Designing a minibinder for a Labrys DUF982 protein

The target is a DUF982 domain-containing protein from Labrys, possibly just one domain of it.

Target sequence: MMTHPFVGAVLFARGMGVASHVGNTEAALYYLENKWPDRKGTRHDRARRICKRTIAGEATIQEARDAFVQALAEAQFDLLDTTSSQNPRRRPRNH

Starting binder sequence: EKVYRMKKGNYILEYNKDYNKLSIYKNGKKKAELFIGPDEESLSIIKALGKSASIKSEGDNLYIRFRDVKLTIPKKEILDFIRKAQ

All structures and binding effects here come from computation rather than measurement.

What does Gly37Glu do to the starting binder, our first baseline? The mutant ranks far worse and has no reliable predicted binding position. Binder Gly37 lies in a loop and makes no steady contact with the target, so lost contacts do not explain the drop.

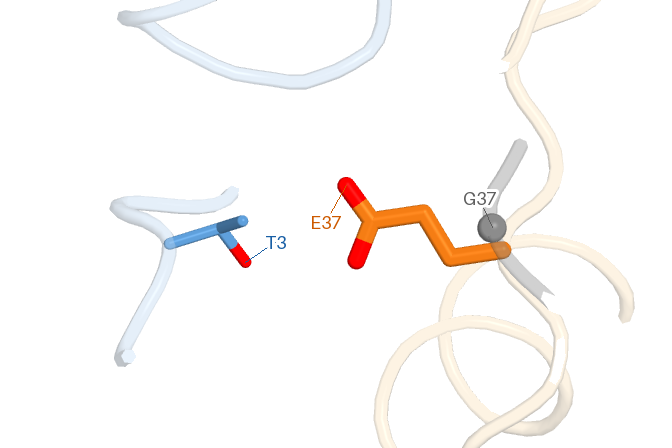
Gly37Glu overlaid on the baseline pose near target Thr3, with the old side chain gray, the new one orange and target residues blue. Dashes in these pictures mark polar contacts in a single prediction; the description keeps to bonds found in a majority of the models.

How does Tyr19Phe/Lys30Met/Lys31Met/Ser54Trp compare? Predicted affinity is about the same, and the baseline stays. In the binder, Phe19 still rests on target Tyr30, Met30 still meets target Val18, and Met31 keeps the backbone hydrogen bond to target Ala19. Trp54 leans on target Leu80, which serine only grazed. The pose shifts and binder Glu33 gains a hydrogen bond to target Ser20, with no net benefit.

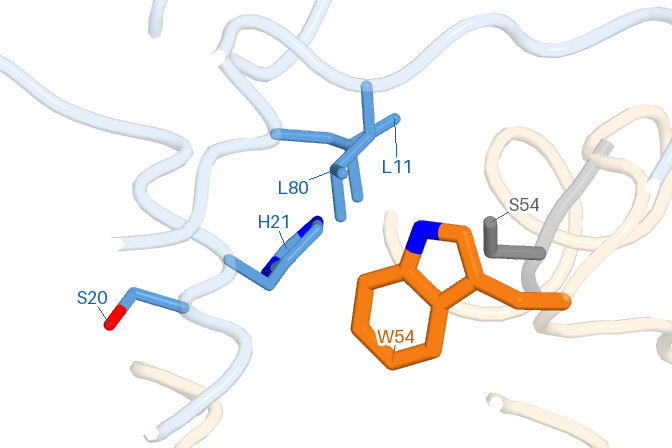
Ser54Trp with target Leu11, Ser20, His21 and Leu80.

What follows from Ala53Met/Phe66Asn/Arg67Trp? By the model, this mutant is far less likely to bind, and its placement is uncertain. In the baseline, the binder's Ala53 backbone bonds to target Asp81, Phe66 covers target Ala19, and Arg67 hydrogen-bonds to the backbone of target Gly15 and Gly17. Asparagine offers less nonpolar surface and tryptophan fewer hydrogen-bond donors, but no single mutation can be blamed.

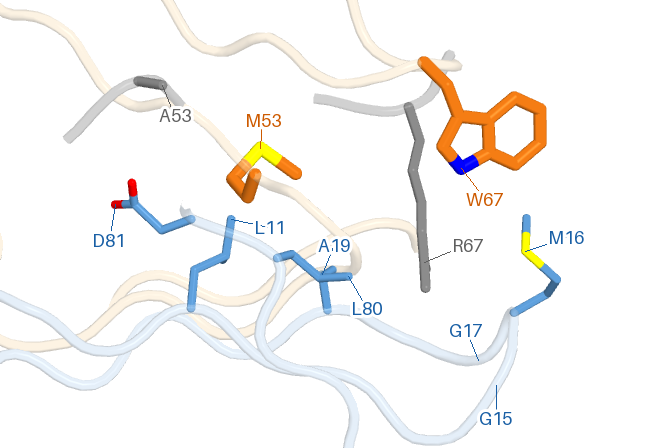
Arg67Trp and Ala53Met overlaid on the baseline pose, with target Leu11, Gly15, Met16, Gly17, Ala19, Leu80 and Asp81.

What is the effect of Asn20Gln? It ranks worse, with no dependable pose. Binder Asn20 sits in the third strand without a steady target contact, and glutamine merely adds one methylene. The contacts offer no explanation.

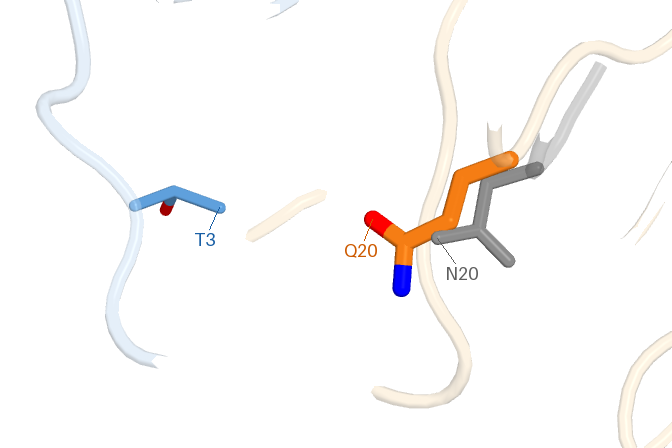
Asn20Gln with target Thr3.

How does Phe35Gln fare? Predicted affinity is much lower, and the model cannot place the binder with confidence. Phe35, in the binder's fourth strand, nestles against target Val22, Ala27 and Tyr30. A polar amide is probably a poor substitute for a ring on this largely nonpolar patch.

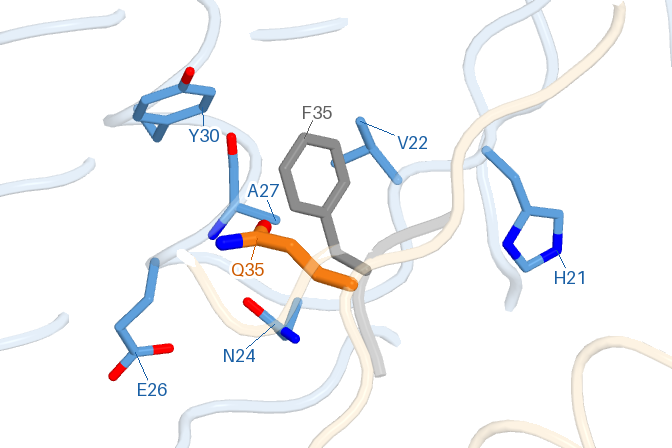
Phe35Gln overlaid on the baseline pose, with target His21, Val22, Asn24, Glu26, Ala27 and Tyr30.

And what about Phe35Met? This mutant also ranks far worse and lacks a settled pose. Methionine is hydrophobic, but flexible and narrow. Together with the glutamine result, this suggests that the patch around target Val22 and Tyr30 needs the flat, rigid shape of a ring.

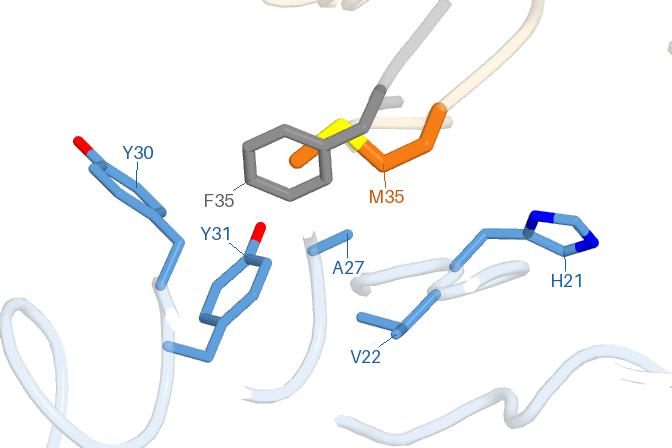
Phe35Met with target His21, Val22, Ala27, Tyr30 and Tyr31.

Where does Ala32Ser/Ile45Val/Lys51Leu/Phe66Tyr land? It is less likely to bind, by the model, and its pose is doubtful. Binder Ala32 and Phe66 both lie against target Ala19 in the baseline, whereas Ile45 and Lys51 only brush the target. Adding two hydroxyls around a nonpolar contact may be costly, though the four mutations cannot be separated.

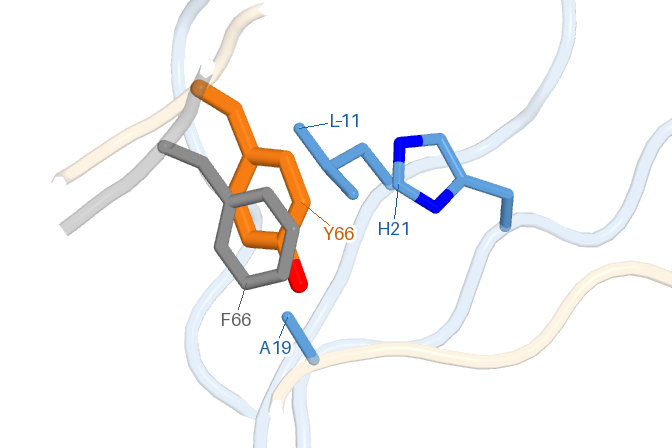
Phe66Tyr with target Leu11, Ala19 and His21.

What happens with Ser52Pro? Predicted affinity falls sharply, and no trustworthy pose emerges. Ser52, in a binder loop, hydrogen-bonds to target Asp81. Proline has neither a hydroxyl nor a backbone NH to donate, and it restricts the backbone, so it may both remove the bond and reshape the loop.

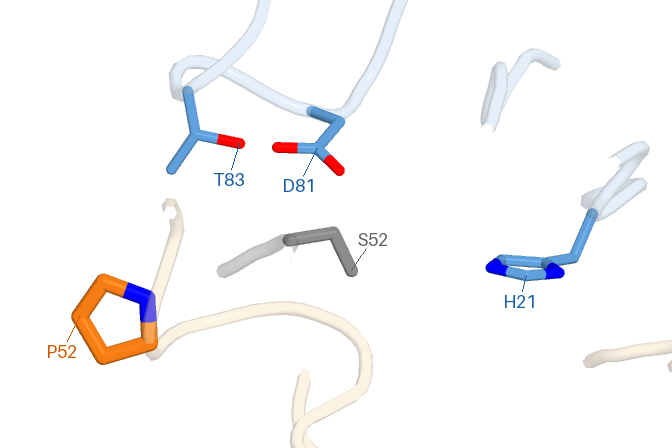
Ser52Pro overlaid on the baseline pose, with target His21, Asp81 and Thr83.

What does Lys31Asp bring? The mutant ranks far worse, with its position unresolved. Binder Lys31 pairs with target Ala19 through the backbone, as neighboring strands do in a sheet, and methionine preserved that bond earlier. Aspartate reverses the charge and is a poor strand former, so it may unsettle the pairing indirectly.

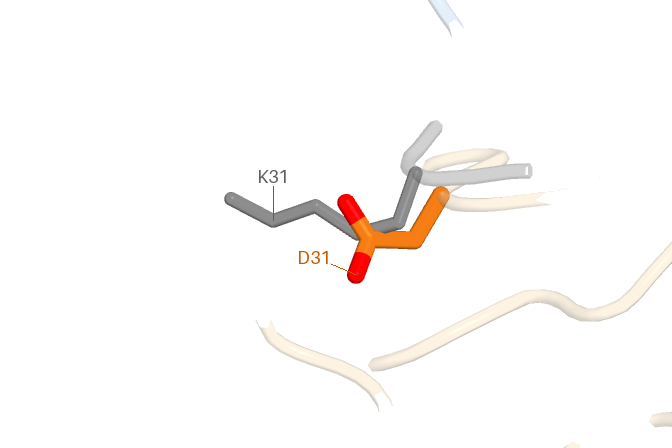
Lys31Asp, with no target residue close enough to be drawn.

How does the model respond to Arg67Lys? Binding becomes far less likely, and the predicted pose is unreliable. Binder Arg67 lies along target Met16 while bonding to the backbone of the glycines on either side. Lysine keeps the charge but lacks the broad guanidinium group, which suggests that the arrangement of hydrogen-bond donors matters here.

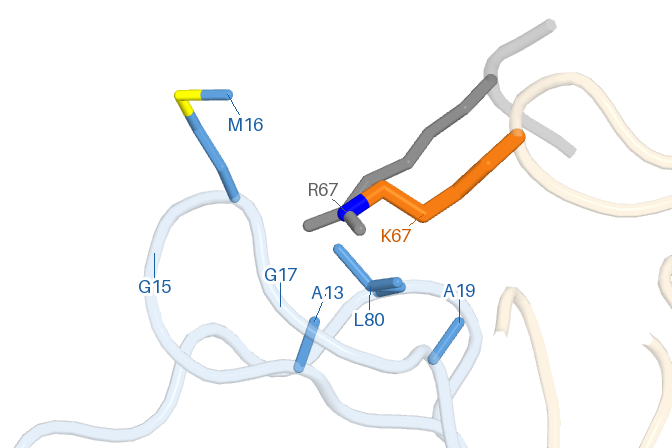
Arg67Lys with target Ala13, Gly15, Met16, Gly17, Ala19 and Leu80.

What comes of Leu34Phe/Lys51Met/Arg67Tyr? Predicted affinity is far lower, again without a credible pose. In the baseline, binder Leu34 rests on target His21 and Lys51 hardly reaches target Thr83. Losing Arg67's bonds to the target loop is a plausible cause, given the lysine result, but the other mutations may contribute.

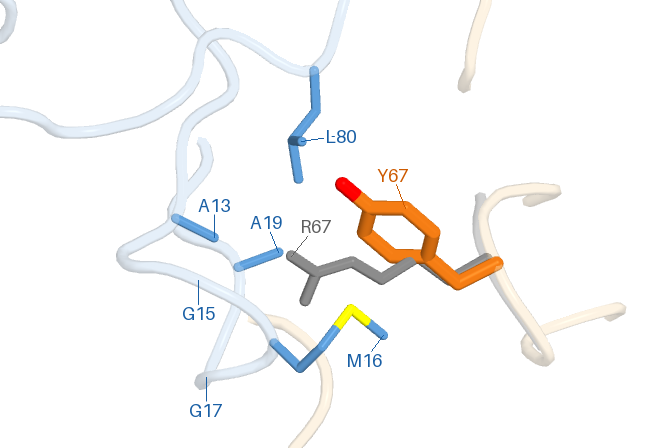
Arg67Tyr overlaid on the baseline pose, with target Ala13, Gly15, Met16, Gly17, Ala19 and Leu80.

How does Lys31Phe rank? It ranks worse, though less severely than aspartate, and its placement is uncertain. Phenylalanine suits strands and could in principle keep the backbone bond to target Ala19, so the contacts do not explain this result. Binder position 31 may prefer a long, flexible chain such as lysine or methionine.

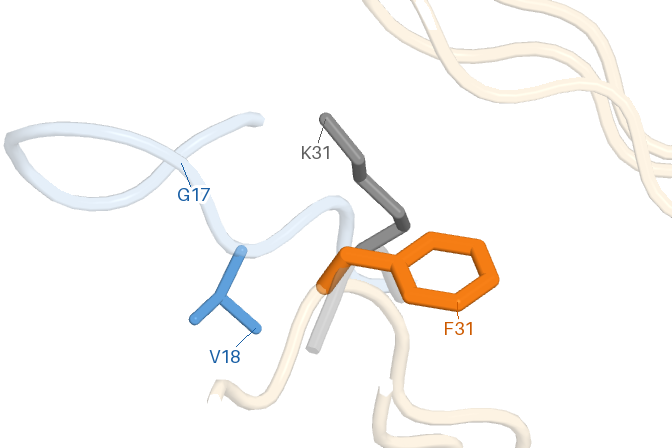
Lys31Phe with target Gly17 and Val18.

What about Tyr19Ala/Leu34Ala/Phe35Tyr? By the model, it is less likely to bind and has no firm pose. The alanines trim binder side chains that met target Tyr30 and His21, while Tyr35 adds a hydroxyl to the ring that lay on target Val22. The drop is smaller than with glutamine or methionine at 35, consistent with a ring being useful, though tyrosine is not tested alone.

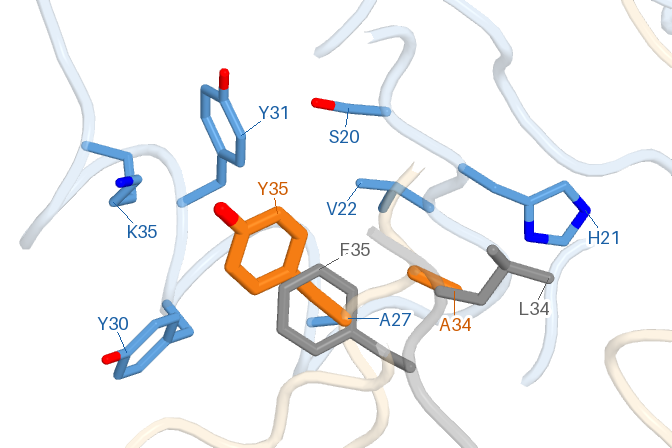
Phe35Tyr and Leu34Ala with target Ser20, His21, Val22, Ala27, Tyr30, Tyr31 and Lys35.

What does Asn20Gln/Ala32Phe/Ile45Thr/Ala48Asn do? Predicted affinity is higher, and this mutant becomes the baseline. Binder Ala32 touched only target Ala19, but Phe32 spreads across target Leu11, Ala19 and His21. Asn48, in the fifth strand, meets target His21 and hydrogen-bonds to target Asp81, where alanine made no steady contact. Gln20 only grazes the target, and Thr45 has no lasting contact.

The pose shifts, and binder Glu33 gains a hydrogen bond to target Ser20 but loses its salt bridge to target Lys35. The added contacts at 32 and 48 could explain the gain, but neither is isolated. Asn20Gln, unfavorable alone, is carried forward with the rest.

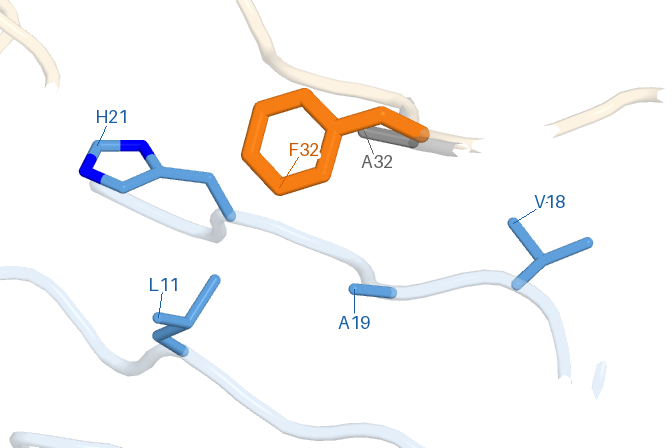
Ala32Phe with target Leu11, Val18, Ala19 and His21.

How does Phe32Thr/Lys47Arg/Arg67Gln compare with this baseline? It ranks far worse, and the model finds no convincing pose. Threonine is probably too small to span the three target residues under binder Phe32, and glutamine is shorter than Arg67, with fewer donors. Binder Lys47 bonds to target His21 through its backbone, which arginine could also do. The share due to each mutation is unknown.

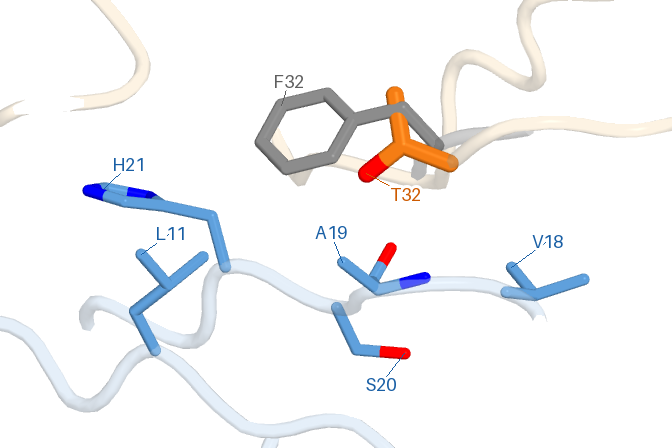
Phe32Thr overlaid on the baseline pose, with target Leu11, Val18, Ala19, Ser20 and His21.

What changes with Asn48Ser? The mutant is more likely to bind, by the model, and takes over as the baseline. Binder Ser48 gives up the bond to target Asp81, instead hydrogen-bonding to target His21 and touching target Leu11. Nearby, binder residues 47, 51 and 52 lose backbone bonds, while Leu49 gains one to target Thr82 and Ala53 settles against target Leu11 and Leu80. The benefit may lie in this local rearrangement.

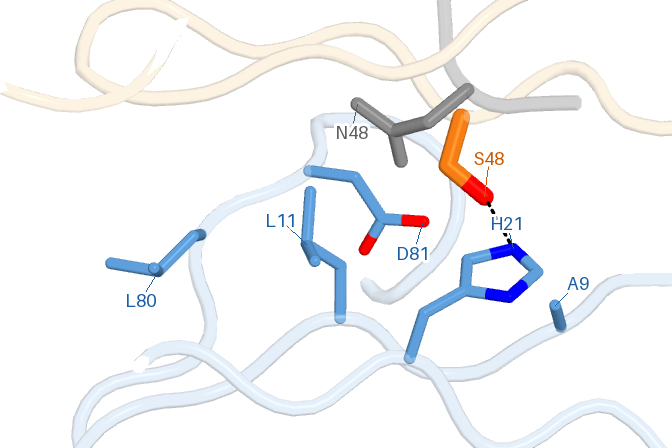
Asn48Ser with target Ala9, Leu11, His21, Leu80 and Asp81.

Where does Lys21Val/Gly37Glu/Ser48Asn stand? It ranks better and becomes the baseline. Val21, in the binder's third strand, gives up lysine's hydrogen bond to target Tyr30 but removes a positive charge near target Lys35. Binder Glu37 hydrogen-bonds to target Thr3. The restored Asn48 bonds to target His21, Asp81 and the Ala9 backbone, and binder Phe35 adds a backbone bond to target His21 and contact with target Tyr31.

Charge relief and new hydrogen bonds may both help. Yet Gly37Glu alone ranked far worse in the starting binder, and serine has just outranked asparagine at 48, so these effects appear to depend on the surrounding sequence.

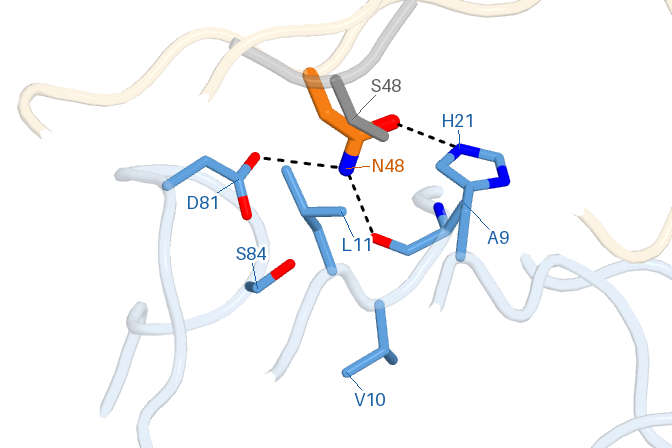
Ser48Asn with target Ala9, Val10, Leu11, His21, Asp81 and Ser84.

What is the effect of Leu34Ala by itself? Predicted affinity is lower, so leucine stays. Binder Ala34 still touches target His21, and Asn48 gains contact with target Ala9 and His21. A methyl group probably covers the histidine ring less well than leucine does.

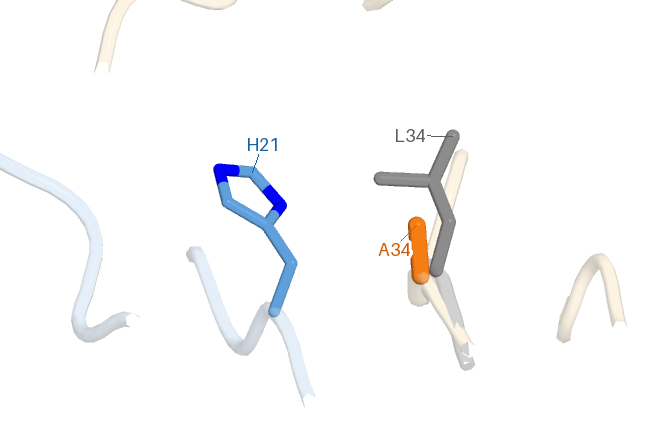
Leu34Ala with target His21.

How does Glu33Asp/Ser52Tyr/Ala53Ser/Arg67Phe fare? By the model, it is far less likely to bind, with no clear pose. In the baseline, binder Glu33 pairs with the backbone of target Ala19 and His21, bonds to target Ser20 and again forms a salt bridge with target Lys35. The shorter aspartate may not reach those side chains, and Phe67 cannot supply arginine's hydrogen bonds. Binder positions 52 and 53, both beside target Leu80, also become bulkier or more polar, so the cause remains open.

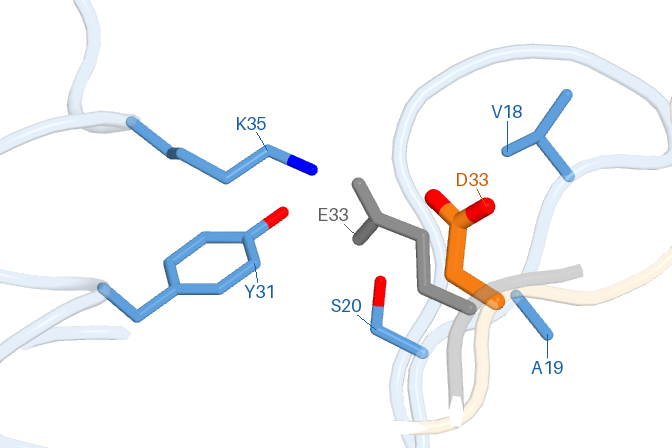
Glu33Asp with target Val18, Ala19, Ser20, Tyr31 and Lys35.

The best design carries Asn20Gln/Lys21Val/Ala32Phe/Gly37Glu/Ile45Thr/Ala48Asn. It ranks far better than the starting binder, and its interface is predicted with confidence.

Final binder sequence: EKVYRMKKGNYILEYNKDYQVLSIYKNGKKKFELFIEPDEESLSTIKNLGKSASIKSEGDNLYIRFRDVKLTIPKKEILDFIRKAQ

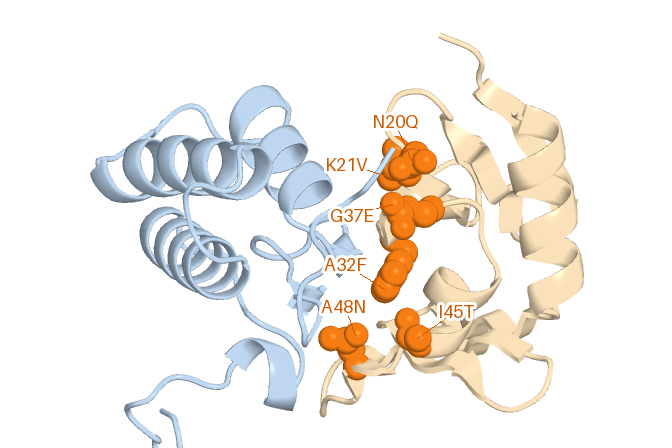
The final complex, with the target pale blue, the binder pale orange and side chains that differ from the start as orange spheres.

For this target, the predictions favor a binder strand whose residues 31, 33 and 35 pair with the backbone of target Ala19 and His21. Along that strand, they favor lysine or perhaps methionine at 31, leucine at 34 against target His21, and phenylalanine at 35 against target Val22, Ala27, Tyr30 and Tyr31. Beyond it, they favor Arg67 for bonding to the target backbone around Met16.

Other preferences rest on contacts and grouped mutations: binder Phe32 and Phe66 around target Ala19, Glu33 reaching target Ser20 and Lys35, and no positive charge at 21. Position 48 suits a small hydrogen-bonding side chain near target His21 and Asp81, with the choice depending on context, as does the value of Glu37. The predictions argue against aspartate or phenylalanine at 31, alanine at 34, a non-aromatic residue at 35, proline at 52, and replacing Arg67, even with lysine.